# Editing a nanobody against an Ig-like domain repeat protein

The target is an Ig-like domain repeat protein from Nocardioides daphniae, possibly just one domain of it.

Target sequence: MVQFRFDIGRDGCGGVDGWYVDNVKVTTCLVAVDVEATHSPSPVEQGKPSKVTVKVSRDGTAGSTPTGEVRLTGPGGKGFGTKTVKNGKATFDLPKNLPLGSHTFTAAYLGEGQFAPAKDQVKVIVKAKAKAGSTTRASVAPKSLRPRQDFKVTVTVKSRAVKTVNGKVVLRVKGAKVGQGTLRNGKVVIKVTRNFKPGKYSLVAAYMGSAKVKASRTTVKFTVRKR

The binder is a 120-residue nanobody, starting from: QVQLQESGGGLVQPGGSLRLSCAASGLFSSFYDMSWYRQAPGKERELVATTKSRSGTAQYADSVKGRFTISRDNAKNTVSLQMNSLKPEDTAVYYCNLDEKRRGLFSDYWGQGTQVTVSS

Folding the sequences together gives this model.
């Protein structure tokens, strides 16, 4: 228990105003608080849910966990709510429509009782949606060529997540481009008219990808005969 | 006043590794976050990795996740960035950043930068 007393004296001179006391304040040193804000998942894929988790702890090794409120603000000071600290934590659900890139949010613990206000910043990182994987398959007809014989390469590209795979296919032999084409309904037939010396060859059929689908490739073999 | 000194940059072949280090001096308290940013010619400065003062929780840019590791030595007030499986697109000036948390205003400090070049 703390008691205060205000005393006033008089020196025996008359005709003076008394003494009055106003705006008495009693203060104490506040307990420092550490605020840690984290974003999860980080990065978050655009259009997917994510959270900011704010941990609030006191300075020192002993004593009660801070109580009170945390306010979350985003870029430009836009408000994202105020939450009560429970068991040293507050959690904020972020909107799914944040733009791509890094956004700085501020978590402000507002202070309560003996616990000082404190803040932390957190980077909310939004990434583009992942491209779907693809599988490239190819066949060569004929597999055994006469000298200077043309041949055809049939290339198919499938993706589990994309029904109609679009994009460019490039054919290479020993690193040199020998043909190209554009998929139609996930398929293209490419005529190769380039002459090859007799021997055994490996042809790489490379799907170059699209906006929604990752590149992939495969290798097929063919032979050019001496006769 | 807080000062940051980066080190460990250099020239490395694709697939190689480098370790960057940033030492802080003049700190008022131990409550600060440290980050690495990078800037390639003609591009904006971008966040690479960040770590929190107490938990050590790390965040990474998607382009470096799984290849880079940020770590922190609070006794030396030093943050390091281990960069593995380096690619030509990692070529940039890398900047250390420090955000000091307990002054009522955030104080944001930057190092002078260290060049990382990935080329054959």
């Amino acid at each position: 228990m703390v008691q205060f007393r205000f005393d006033i004296g008089r020196d025996g001179c008359g005709g003076v105003d008394g003494w009055y006391v106003d705006n008495v304040k009693v203060t104490t040193c506040l307990v420092a608080v550490d605020v840690e804000a984290t974003h999860s998942p980080s990065p978050v894929e655009q259009g997917k849910p994510s959270k900011v988790t704010v941990k609030v702890s006191r300075d020192g090794t002993a004593g009660s966990t801070p109580t009170g409120e945390v306010r979350l603000t985003g870029p430009g000071g836009k408000g994202f709510g105020t939450k009560t600290v429970k068991n040293g934590k507050a959690t904020f659900d972020l909107p799914k429509n944040l733009p791509l890139g890094s956004h700085t949010f501020t978590a402000a613990y507002l202070g309560e009782g003996q616990f000082a206000p404190a803040k932390d910043q957190v980077k909310v990182i939004v990434k583009a949606k992942a491209k779907a994987g693809s599988t490239t398959r190819a066949s060569v007809a004929p597999k055994s060529l006469r000298p200077r014989q043309d041949f055809k390469v049939t290339v198919t590209v499938k993706s589990r997540a994309v029904k109609t795979v679009n994009g460019k296919v490039v054919l290479r032999v020993k690193g040199a481009k020998v043909g190209q084409g554009t998929l139609r309904n996930g398929k293209v037939v490419i005529k190769v008219t380039r002459n090859f010396k007799p021997g055994k060859y490996s042809l790489v059929a490379a799907y170059m990808g699209s906006a929604k689908v990752k590149a992939s490739r495969t290798t097929v073999k063919f032979t050019v005969r001496k006769r | 006043q807080v000062q940051l000194q980066e080190s460990g940059g250099g020239l490395v072949q694709p697939g190689g590794s480098l370790r960057l280090s940033c030492a802080a001096s003049g700190l008022f308290s131990s409550f600060y976050d440290m980050s690495w940013y990078r800037q390639a010619p003609g591009k904006e400065r971008e966040l690479v990795a960040t770590t929190k003062s107490r938990s050590g929780t790390a965040q990474y840019a998607d382009s470096v996740k799984g290849r880079f590791t940020i770590s922190r030595d609070n006794a030396k007030n030093t943050v390091s960035l281990q960069m593995n499986s380096l690619k030509p697109e990692d070529t940039a000036v890398y900047y250390c950043n420090l955000d000091e948390k307990r002054r009522g205003l955030f104080s944001d400090y930057w190092g002078q930068g260290t060049q990382v070049t990935v080329s054959s």

The site centers on two target strands, D34 to H39 and A118 to I125, with nearby loop residues S42, P43 and K127. Numbering runs sequentially along each chain, not by an antibody scheme, and edited residues are always the nanobody's. Every structure and binding change here is computed, not observed. Each variant is built on the current lead and compared with it.

## R54->N/S55->E

In CDR2, R54 forms a salt bridge with target D34, while S55 hydrogen-bonds to target E36 through both backbone and side chain. The pair of edits is predicted to diminish binding sharply, and no reliable pose emerges. Removing a positive charge and adding a negative one probably suits this acidic patch poorly.

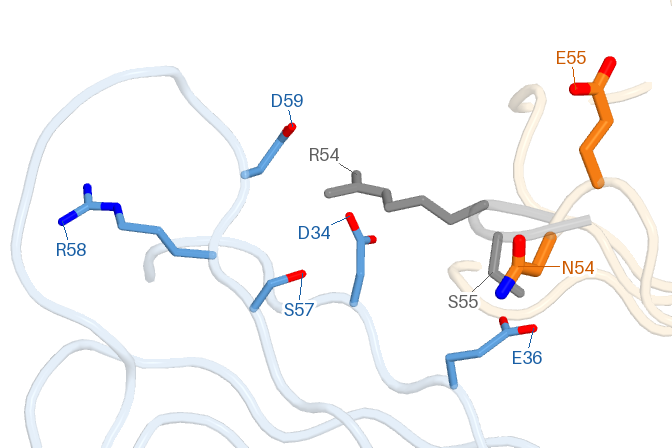
R54->N/S55->E near target D34 and E36, with old side chains gray, new ones orange and target residues blue. Throughout, dashed lines are the polar contacts of just the one model drawn; a bond that most other predictions lack is treated as absent in the text.

## D33->R

D33, in CDR1, lies close to a like charge, target D120. With arginine here, the modelled interaction gets much weaker and the placement becomes uncertain. Charge alone would suggest the opposite, so perhaps the long side chain crowds the nanobody's K52 and K101, which already pair with target D120.

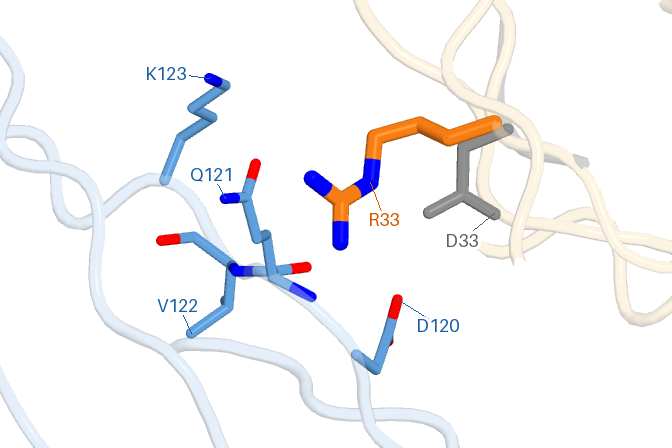
D33->R laid onto the earlier pose, near target D120 and Q121.

## D33->H/T57->S

D33 neighbors target D120, and T57 in CDR2 rests against target T38. This variant is far less likely to bind, by the model, and has no dependable pose. Either edit could be responsible, but removing the like charge has again brought no evident benefit.

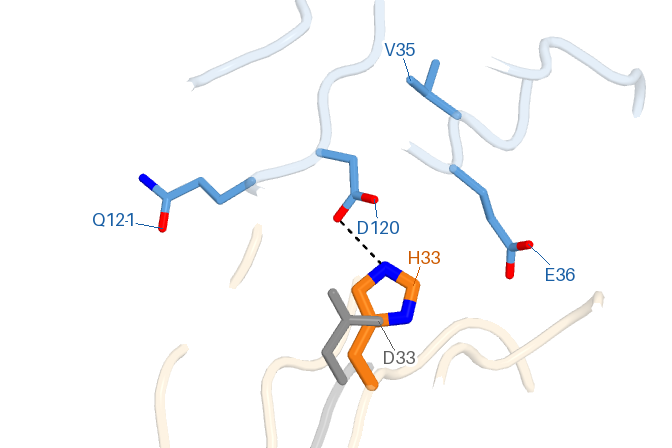
D33->H near target E36 and D120.

## K52->W

K52, in CDR2, lies against target E36, forms a salt bridge with target D120, and hydrogen-bonds to the backbone of target A37 and Q121. Tryptophan is predicted to boost binding, and this variant becomes the current lead.

The pose shifts, with W52 against target T38 and H39. The nanobody's D33 now neighbors target E36 instead of D120, and its L47 trades target K123 for P43. The broad ring may bury enough surface to offset the lost polar bonds.

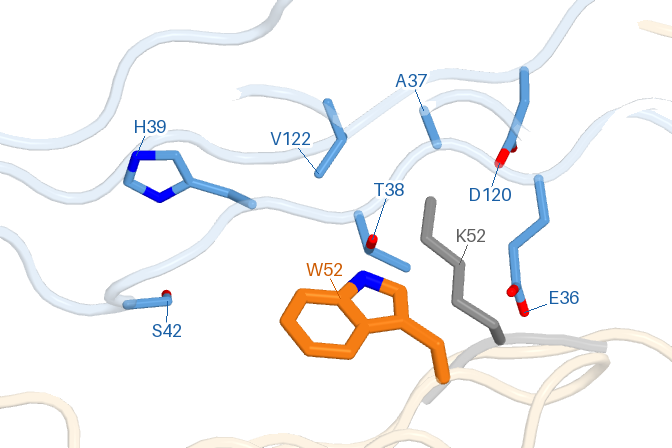
K52->W among target T38, H39 and D120.

## G104->S/F106->W

In CDR3, G104 only grazes target K119, while F106 sits against target D120 and Q121. These edits are expected to reduce affinity greatly, leaving the pose unresolved. The larger ring may not fit, though the serine's effect cannot be separated out.

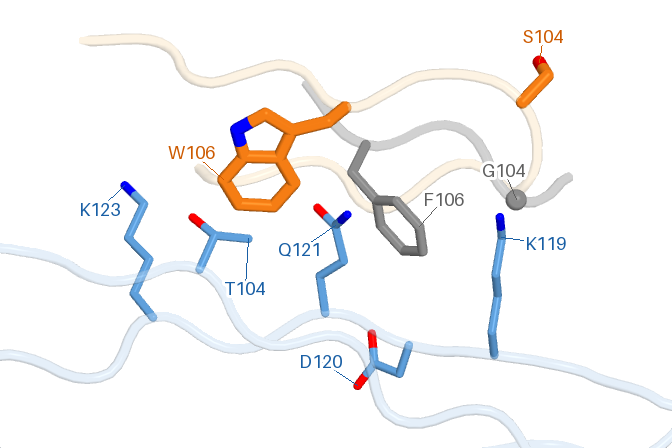
G104->S/F106->W laid onto the earlier pose, near target K119, D120 and Q121.

## S55->T

S55 still holds target E36 by backbone and side-chain hydrogen bonds. Threonine is predicted to diminish binding steeply, with no trustworthy pose. Since the hydroxyl survives, the added methyl probably crowds the site or strains the loop.

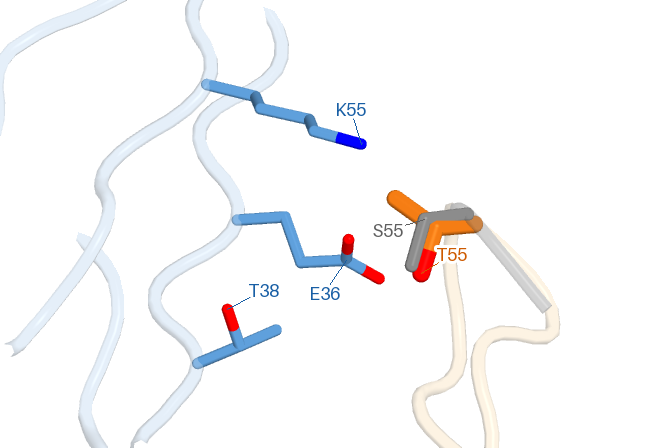
S55->T laid onto the earlier pose, beside target E36 and T38.

## S55->R/G104->W

S55 bonds to target E36, and G104 brushes target K119. The modelled interaction becomes far weaker, and the nanobody finds no clear placement. Arginine could in principle pair with the glutamate, but both replacements add considerable bulk, and either might obstruct the fit.

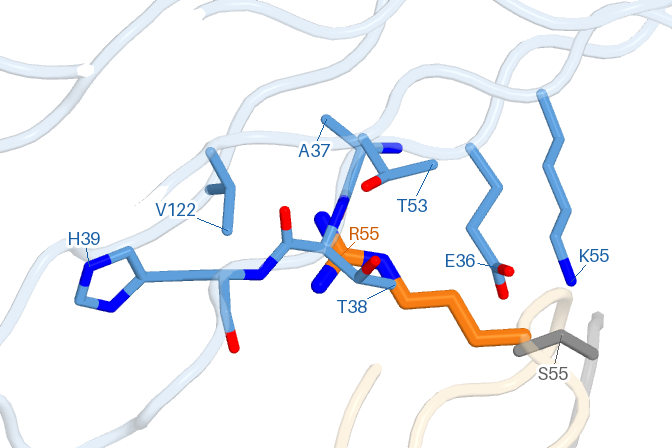
S55->R laid onto the earlier pose, near target E36 and T38.

## Q59->L

Q59, in CDR2, lies against target S40 and S42 and hydrogen-bonds to the latter's backbone. By the model, the leucine variant is much less likely to bind, and its pose is uncertain. Leucine cannot make that bond, which suggests this spot needs a polar group.

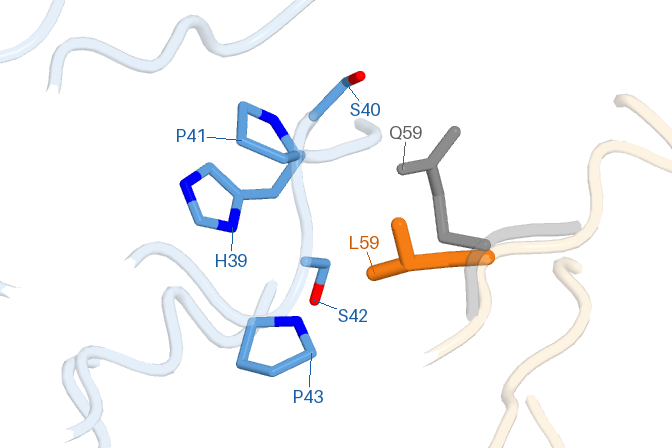
Q59->L laid onto the earlier pose, beside target S40 and S42.

## S55->A/T57->A

S55 bonds to target E36, whereas T57 now only skims target K55. Expected affinity falls a long way, and no convincing pose remains. The lost serine hydroxyl is the likelier cause, implying that smallness alone is not enough, though the edits are not tested separately.

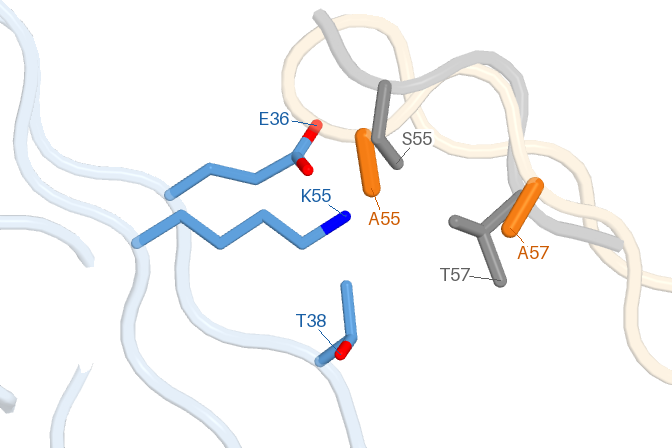
S55->A/T57->A laid onto the earlier pose, near target E36 and K55.

## Q59->T/K101->N

Q59 bonds to the backbone of target S42, and K101 in CDR3 forms a salt bridge with target D120. Together the edits are predicted to diminish binding severely, with no settled pose. Threonine may be too short to reach, and asparagine lacks the charge for a salt bridge.

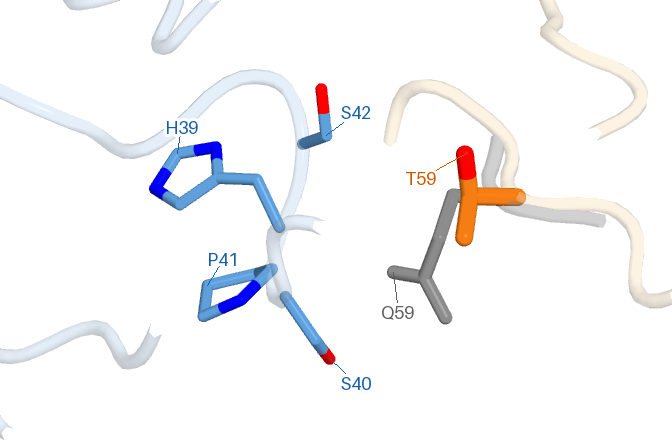
Q59->T laid onto the earlier pose, near target S40 and S42.

## W52->K/S55->Y

W52 leans on target T38 and H39, and S55 bonds to target E36. The modelled interaction gets much weaker and yields no reliable pose. Because the starting design accommodates K52, suspicion falls mainly on the bulky tyrosine.

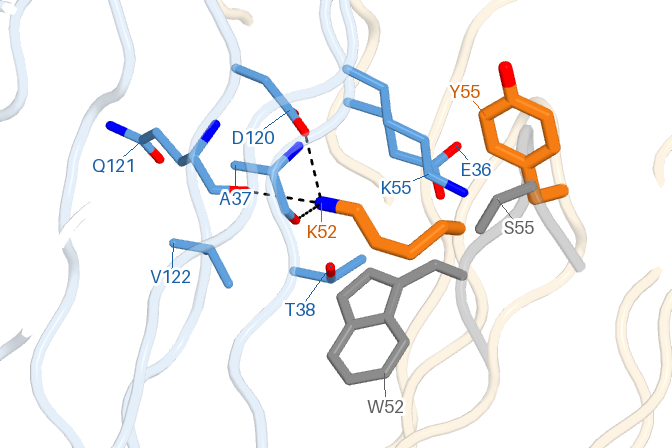
W52->K/S55->Y near target E36, T38 and D120.

## S55->D

Here S55, the hydrogen-bond partner of target E36, changes alone. Aspartate is expected to reduce affinity drastically, and the placement is unclear. It likely replaces a hydrogen-bond donor with a charge that the glutamate repels.

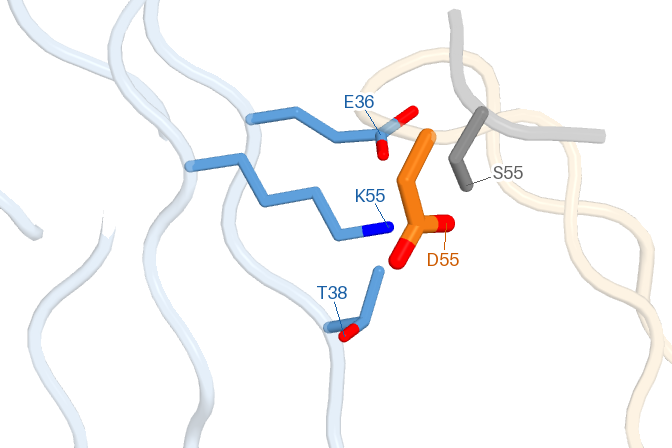
S55->D laid onto the earlier pose, beside target E36.

## F31->R/G104->N

F31, in CDR1, makes no consistent contact with the target, and G104 only just reaches target K119. This variant is more likely to bind, by the model, and takes over as the current lead.

R31 forms salt bridges with target D34 and D59, while N104 has no lasting contact. The new charge pairing is the plausible explanation, although neither edit is tested alone.

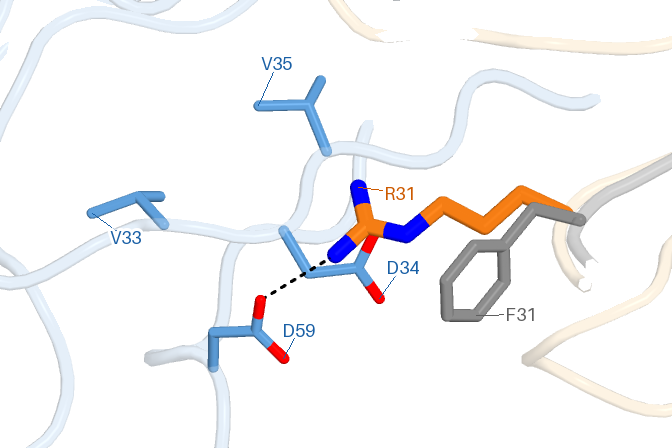
F31->R near target D34 and D59.

## T57->I/R103->G

Neither T57 in CDR2 nor R103 in CDR3 consistently touches the target in the current lead. The edits are predicted to diminish binding greatly, leaving no credible pose. The contacts do not explain this, though loop shape may matter.

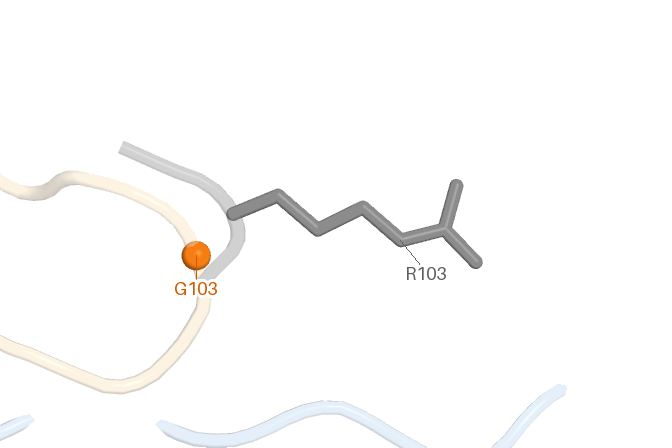
R103->G laid onto the earlier pose, with no target residue close enough to draw.

## W52->K/F106->I

W52 rests on target T38 and H39, and F106 lies along target K119, D120 and Q121. The modelled interaction gets stronger, making this variant the current lead.

The pose shifts again. K52 regains its salt bridge with target D120 and its bonds to the backbone of target A37 and Q121, and framework Y37 hydrogen-bonds to target K123. I106 covers the same residues as the phenylalanine did. Lysine may work better alongside R31 or the smaller I106, but the contributions cannot be separated.

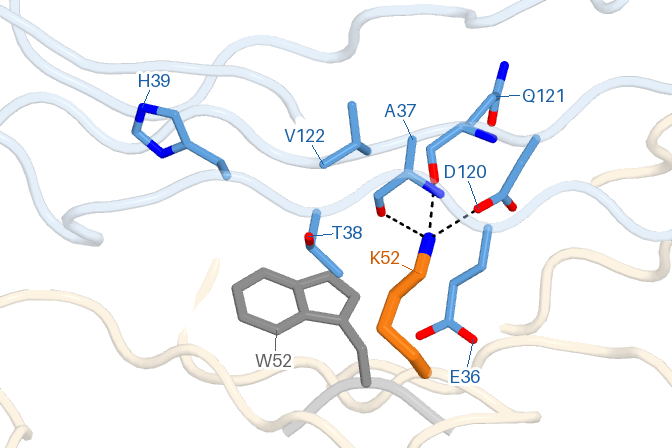
W52->K among target E36, A37, D120 and Q121.

## What this target wants

The best design overall carries F31->R/G104->N/F106->I, with lysine back at position 52. It is predicted to bind far better than the start, with a confidently modelled interface in which N104 now lies against target P117 and A118.

Final sequence: QVQLQESGGGLVQPGGSLRLSCAASGLFSSRYDMSWYRQAPGKERELVATTKSRSGTAQYADSVKGRFTISRDNAKNTVSLQMNSLKPEDTAVYYCNLDEKRRNLISDYWGQGTQVTVSS

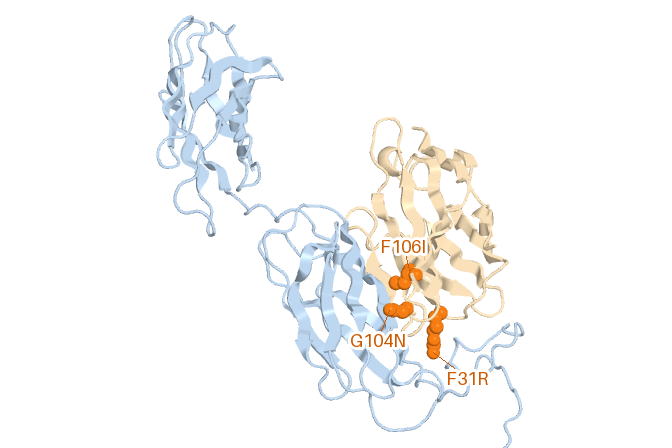
The final complex, with the target pale blue, the nanobody pale orange and side chains that differ from the start as orange spheres.

The predictions favor positive side chains facing the target's acidic residues: R31 for D34 and D59, R54 for D34, and K52 and K101 for D120. Tryptophan also works at position 52, in a shifted pose.

They also favor small, hydrogen-bonding S55 at target E36, long, polar Q59 at target S42, and a moderately sized hydrophobic residue at position 106 along target K119 to Q121. Framework residues complete the interface, with Y37 and L47 at target K123, D62 at target K127, and K65 at target S42 and P43.

Avoid replacing S55, since every variant that does so is predicted to bind far worse. Be wary too of changing D33, T57 or Q59, or adding large rings at 104 and 106, though much of that evidence comes from paired edits.